# Shaping a minibinder for SdhE

A proline closes the chain of the FAD assembly factor SdhE from Rhodospirillaceae, at the tip of a tail that lies beside a helical surface of nonpolar and charged side chains. This is the target site for a 93-residue minibinder. Every structure here is computed, and every verdict on binding is inferred from those models, with nothing measured.

Target sequence: MDLAALPPRRKRTLYRAQHRGMKEADIFIGAFAVDRLETMTDDQHDRFEALLEEHDADIMDWIMGRAEPPVAYRTDVMDMLRTFKLHP

Starting binder: MLEERVEEALETLRDAERAGSYDSLFLLYQVVLARFYLRDHVPPEIYERFNRLFDEYYDEYKRNGRLSRESVREFRRSAIDFIEEGLRELRAQ

Predicted starting complex, target first:
């Protein structure tokens, strides 16, 4: 992934994903964004951006299966987050 | 699902230790997942002791964009020990 080539709006999304208030979210959501942001469709990017407005603890609970996301966030992006694995 | 995710993180960290990996982000990723899953399942004093250690390595990573090789070895060993204790606690529940 060439992060320097991202459009400005996607660069802002990457920054937001990497700079959370919760350390778990910072690492997990940041790593996910590094892996997937460049290849997201515009609709997927819109959905990801919207999700990042939610509280970190709620997002992490939804990703990890400790709680069900609201219907609005039961999307392909949530499925991507729920199945994301960082590989060595 | 919870126990399985913690077991997977443990196996992955053990494999990385045997391979002599120095991948900082991968280490932190596995540790934050395990730490998140175990938060409510280990005695608070054990969790908080590991939290203080985690905070030191997390801060090193944020400052430098990586952990030193020695930090990777030390933190991974401590994380494996913490996750093993966490699994024992989960299985006792």
């Amino acid at each position: 992934m060439d992060l320097a080539a991202l459009p400005p709006r996607r660069k802002r999304t990457l920054y937001r994903a990497q700079h959370r208030g919760m350390k778990e979210a910072d690492i997990f959501i940041g790593a996910f964004a590094v892996d997937r942001l460049e290849t997201m469709t515009d609709d997927q990017h819109d959905r990801f951006e919207a999700l990042l407005e939610e509280h970190d603890a709620d997002i992490m609970d939804w990703i990890m299966g400790r709680a069900e996301p609201p219907v609005a966030y039961r999307t392909d992006v949530m499925d991507m987050l729920r199945t994301f694995k960082l590989h060595p | 699902m919870l126990e399985e995710r913690v077991e997977e993180a443990l196996e992955t960290l053990r494999d990385a230790e045997r391979a002599g990996s120095y991948d900082s982000l991968f280490l932190l990723y596995q540790v934050v997942l395990a730490r998140f899953y175990l938060r409510d399942h280990v005695p608070p004093e054990i969790y908080e002791r590991f939290n203080r250690l985690f905070d030191e390595y997390y801060d090193e990573y944020k400052r430098n964009g990586r952990l030193s090789r020695e930090s990777v070895r030390e933190f991974r060993r401590s994380a494996i020990d913490f996750i093993e204790e966490g699994l024992r606690e989960l299985r006792a529940q």

The binder's helix 2 runs across the site, with F26 and Y29 near the target's tail and F36 among the target's methionines. Helix 3 faces target K23, D26 and I27. Each step edits the working design, the best so far, and is compared with it.

## Step 1: L25R

What happens when arginine replaces this helix 2 leucine? L25R is predicted to be harmful and is dropped. Both side chains rest against target L86, so the contacts alone do not explain the result. A charge may be poorly suited to such a nonpolar neighbour.

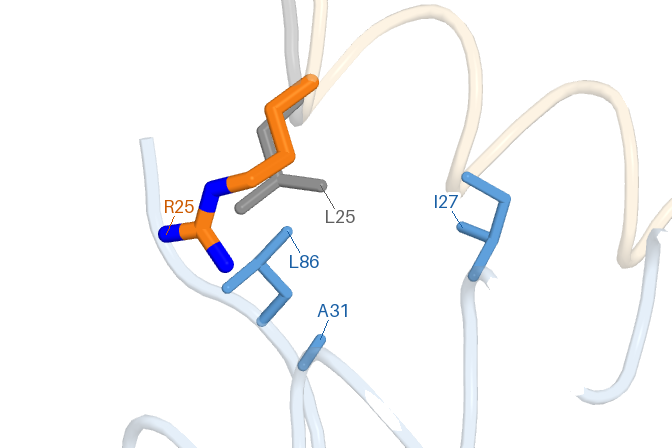
L25R near target I27, A31 and L86, with the old side chain gray, the new one orange and target residues blue. Throughout, dashed lines are the polar contacts of just the one model drawn; the description keeps to bonds found in a majority of the models.

## Step 2: Q30V

How does valine compare with glutamine farther along helix 2? Q30V scores above the starting binder and joins the working design. Glutamine only grazes target L86, valine makes no lasting target contact, and binder Y29 loses its hydrogen bond to the backbone of target F84. These changes do not account for the gain, which may arise within the binder.

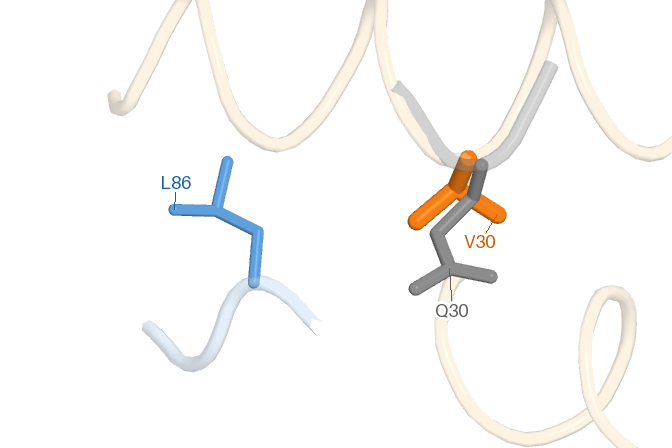
Q30V beside target L86.

## Step 3: F26S

What follows when a ring facing the target's tail becomes serine? F26S scores below the working design, so phenylalanine stays. The ring lies against target L86, H87 and P88, whereas serine misses H87. Binder Y29 also shifts its hydrogen bond from the backbone of target L86 to that of F84. Serine probably covers too little of the tail.

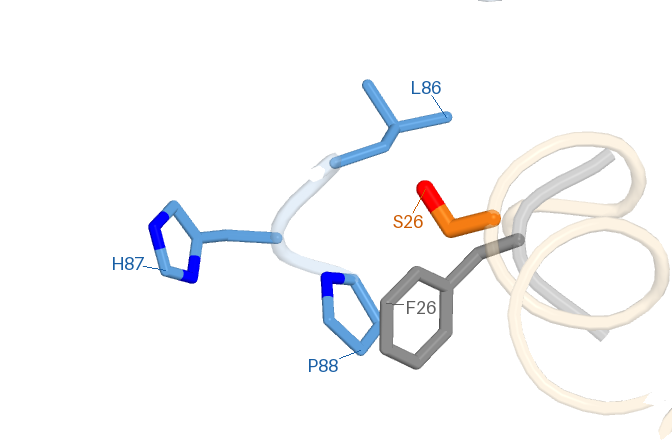
F26S with target L86, H87 and P88.

## Step 4: F26Y, R35S, F36M and R76M

What do three edits in helix 2 and one in helix 4 do together? The set is predicted to be harmless but brings no gain, and is not kept. Binder Y26 retains the tail contacts, while S35 gives up the salt bridge to target E24. Binder M36 still meets target M60 and M64, and position 76 has no steady partner either way. Binder N51 gains a hydrogen bond to target K23, so gains and losses may cancel.

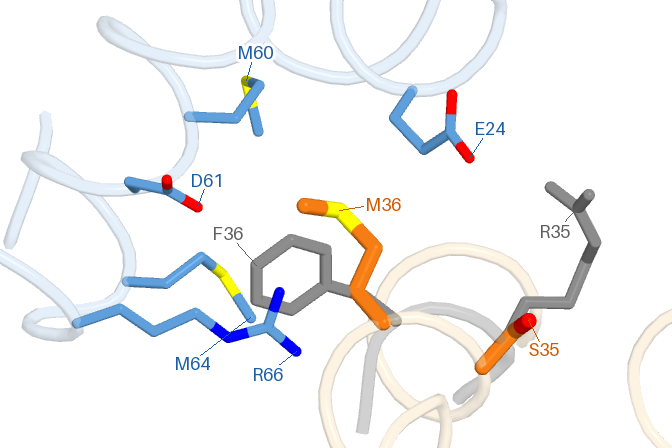
F36M and R35S among target E24, M60, D61, M64 and R66.

## Step 5: Y29I

Can isoleucine stand in for this helix 2 tyrosine? Y29I is predicted to be very harmful and is discarded. Tyrosine spans target F28, F84, K85 and L86 and hydrogen-bonds to the L86 backbone. Isoleucine instead meets target I27, A31 and L86, with no such bond, and binder Y58 loses its hold on target D26. The pocket seems to suit a long aromatic side chain with a polar tip.

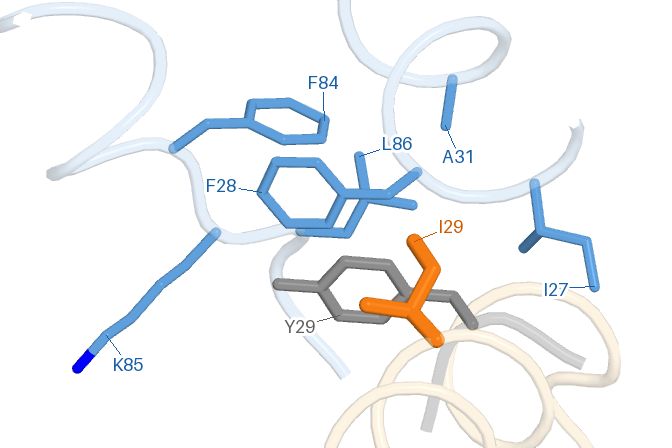
Y29I amid target I27, F28, A31, F84, K85 and L86.

## Step 6: D23E, L25M, L33V and F36N

How does the binder fare with these edits in helix 2 and the loop before it? It scores below the working design, and none is retained. Binder E23 has no steady partner, and M25 moves from target L86 to A31 and V34. The shorter V33 loses target M64. Binder N36 hydrogen-bonds to target E24 and R66 but leaves M60, and binder D40 loses its salt bridge to R66. Thinner cover of the methionines is a plausible cause, though no edit is isolated.

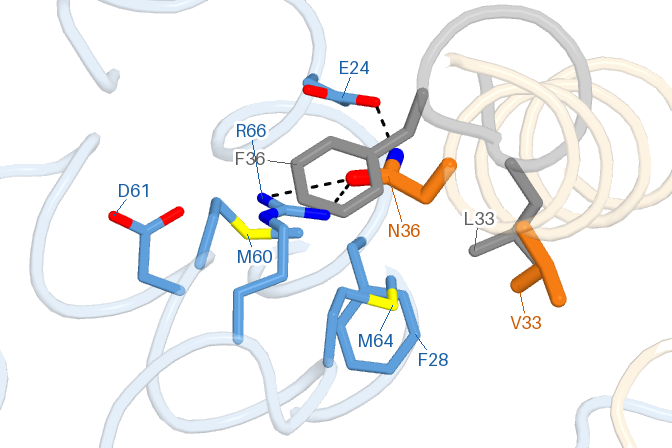
F36N and L33V near target E24, F28, M60, M64 and R66.

## Step 7: A9V, S21I, F26Y and F36Y

What comes of two branched nonpolar residues and two ring hydroxyls? The combination is predicted to be helpful and becomes the working design. Binder I21, in a loop, reaches target P88, where serine had no steady contact. Binder Y36 adds target E24 to its contacts with M60, M64 and R66, and binder Y29 regains its bond to the target's F84 backbone. Position 26 keeps its partners, and position 9 in helix 1 still has none. Broader coverage at both ends of the site may explain the gain.

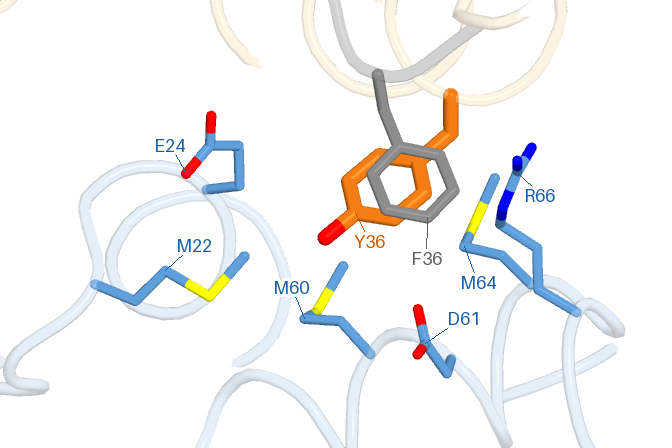
F36Y with target M22, E24, M60, D61, M64 and R66.

## Step 8: L25Q, Y26K, Y36F and Y61E

What if three interface positions turn polar or charged while position 36 returns to phenylalanine? This variant scores far below the working design and is set aside. Binder Q25 leaves target I27 and A31, and E61 in helix 3 also lets go of I27. Binder K26 trades packing against target H87 for a bond to its backbone, and I21 loses target P88. Binder F36 stays among the methionines. Stripping nonpolar cover from I27 and the tail is a likely cost, but blame cannot be assigned to one edit.

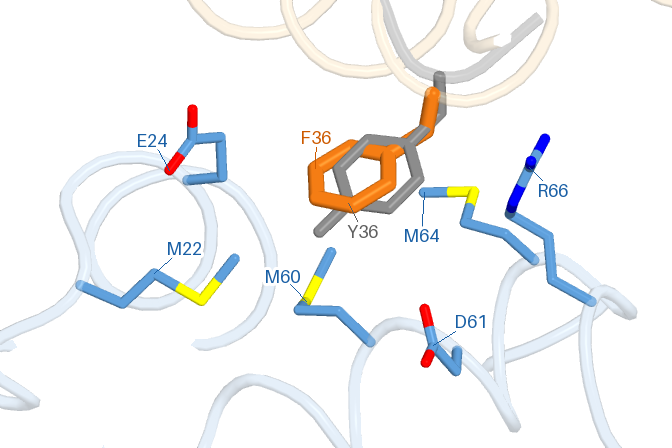
Y36F beside target M22, E24, M60, M64 and R66.

## Step 9: Y58R

How does arginine serve in helix 3, opposite an aspartate? Y58R is predicted to be strongly harmful, so tyrosine remains. Both residues lie against target K23 and I27, and the hydrogen bond to target D26 becomes a salt bridge. The contacts show no obvious loss. Perhaps a rigid ring fits better, or the added positive charge sits badly beside K23.

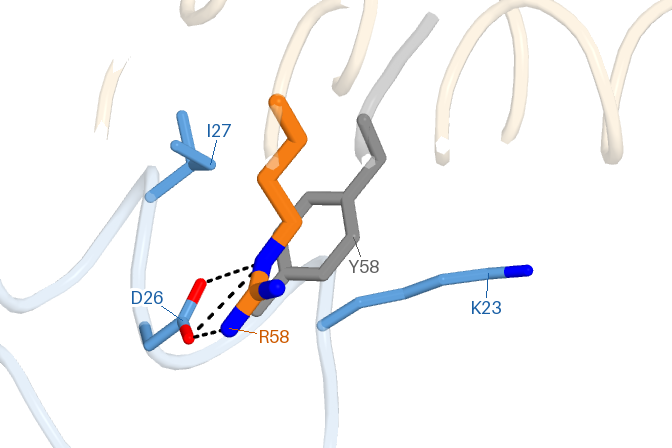
Y58R facing target K23, D26 and I27.

## Step 10: Y29L, Y36R, Y37F and Y61M

What results from replacing four interface tyrosines at once? The set scores far below the working design and is not adopted. Beforehand, binder Y29 engages target F28 and the tail, Y36 and Y37 meet target M64, and Y61 covers target I27. Afterwards the binder cannot be placed reliably, so there are no new contacts to interpret. Step 5 makes the loss of Y29 a reasonable suspect.

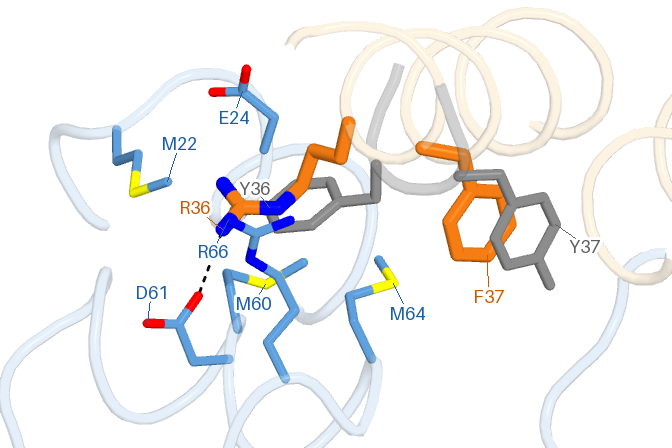
Y36R and Y37F with target M22, E24, M60, M64 and R66.

## Step 11: L25F

Does a ring suit position 25? L25F is predicted to be harmful, and leucine stays. Phenylalanine keeps target I27 and A31 and adds L86. However, binder I21 loses target P88, binder L28 loses target I27, and binder Y29 loses its bond to the target's F84 backbone. The extra bulk appears to unsettle its neighbours.

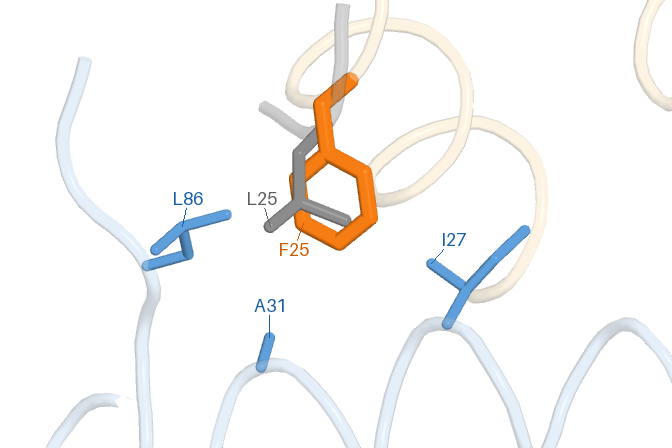
L25F near target I27, A31 and L86.

## Step 12: Y37M

What does methionine do late in helix 2? Y37M scores about level with the working design and is not carried forward. Tyrosine rests on target M64, while methionine only brushes M64 and R66. Binder Y36 gains a hydrogen bond to target D61, so either that compensates or the ring at 37 contributes little.

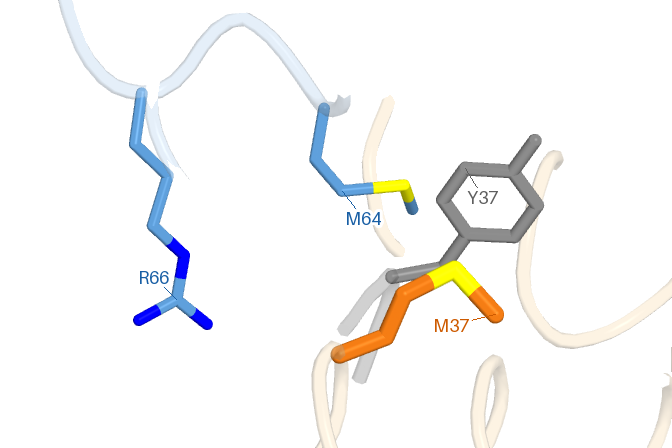
Y37M next to target M64 and R66.

## Step 13: Y58F

How much does the hydroxyl at position 58 matter? Removing it with Y58F is predicted to be harmless, though with no gain the working design keeps tyrosine. Phenylalanine loses the hydrogen bond to target D26 but nestles against K23, D26 and I27. Read with step 9, this suggests that the ring matters more than the polar link.

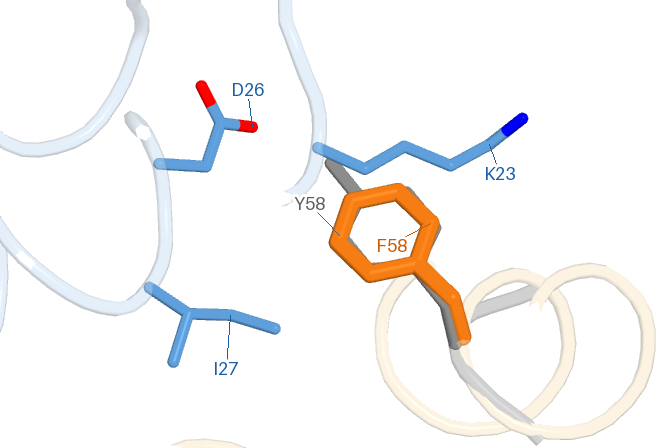
Y58F against target K23, D26 and I27.

## Step 14: D40E

What is the effect of a longer acid in the loop after helix 2? D40E scores much the same as the working design, which stays as it is. Either side chain forms a salt bridge with target R66, whose flexibility probably absorbs the difference in length.

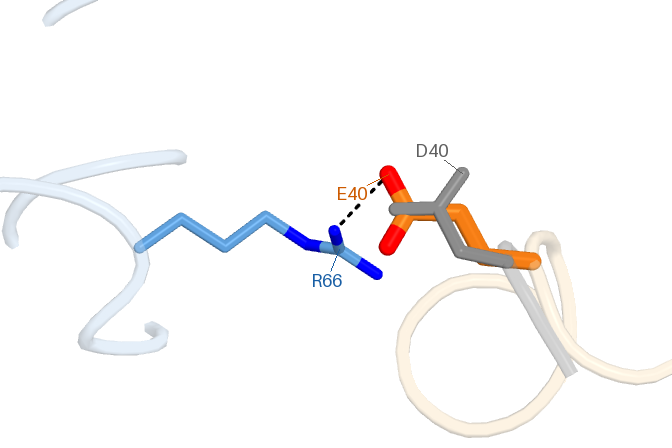
D40E opposite target R66.

## Step 15: Y26S

How does serine fare at position 26 now that binder I21 also meets the tail? Y26S scores below the working design and is dropped. Serine keeps target L86 and P88 but loses H87, while binder L25 gains contact with L86. As in step 3, the tail seems to prefer a broad ring.

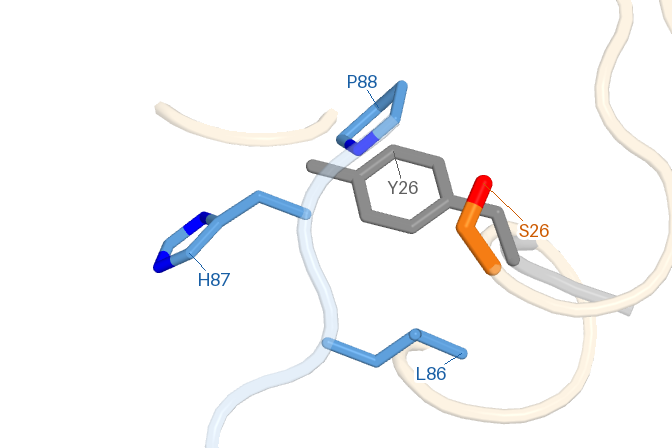
Y26S beside target L86, H87 and P88.

## Step 16: Y26F

And what if position 26 keeps its ring but sheds the hydroxyl? Y26F is predicted to be helpful and is kept. Both rings touch target L86, H87 and P88, so the contacts leave the gain unexplained. Phenylalanine may avoid the cost of partly burying an unpaired hydroxyl. The result also suggests that the gain in step 7 comes from edits other than F26Y.

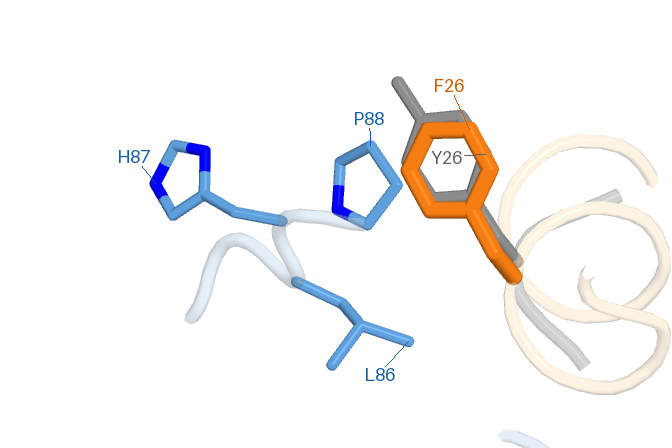
Y26F with target L86, H87 and P88.

## The design with A9V, S21I, Q30V and F36Y

The best design overall comes from step 16: MLEERVEEVLETLRDAERAGIYDSLFLLYVVVLARYYLRDHVPPEIYERFNRLFDEYYDEYKRNGRLSRESVREFRRSAIDFIEEGLRELRAQ

It carries A9V, S21I, Q30V and F36Y, with position 26 back at its original phenylalanine. It scores far above the starting binder, and its interface is predicted with confidence.

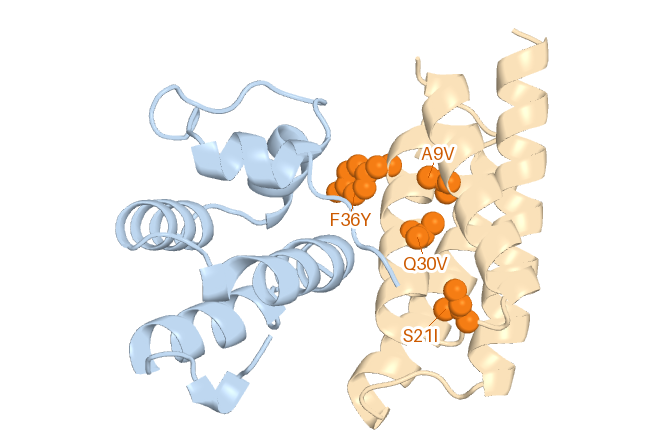
The final complex, with the target pale blue, the binder pale orange and side chains that differ from the start as orange spheres.

## What SdhE wants from a binder

The predictions favor an interface built on aromatic rings. Binder position 29 is best served by tyrosine, which meets target F28 and hydrogen-bonds to the tail's backbone. Position 26 favors phenylalanine against target L86, H87 and P88. Position 58 takes tyrosine or phenylalanine over target K23 and I27, and position 25 prefers leucine to arginine or phenylalanine.

Evidence from grouped edits is less certain, but it supports binder I21 at target P88, binder L33 and Y36 around target M64, and binder Y61 on target I27. At the rim, position 37 tolerates methionine and position 40 accepts either acid.

The models disfavor serine at binder position 26, isoleucine at 29, and charged side chains facing the nonpolar stretch from target I27 to the tail. Even a new salt bridge to target D26 is predicted to be a poor trade for a ring.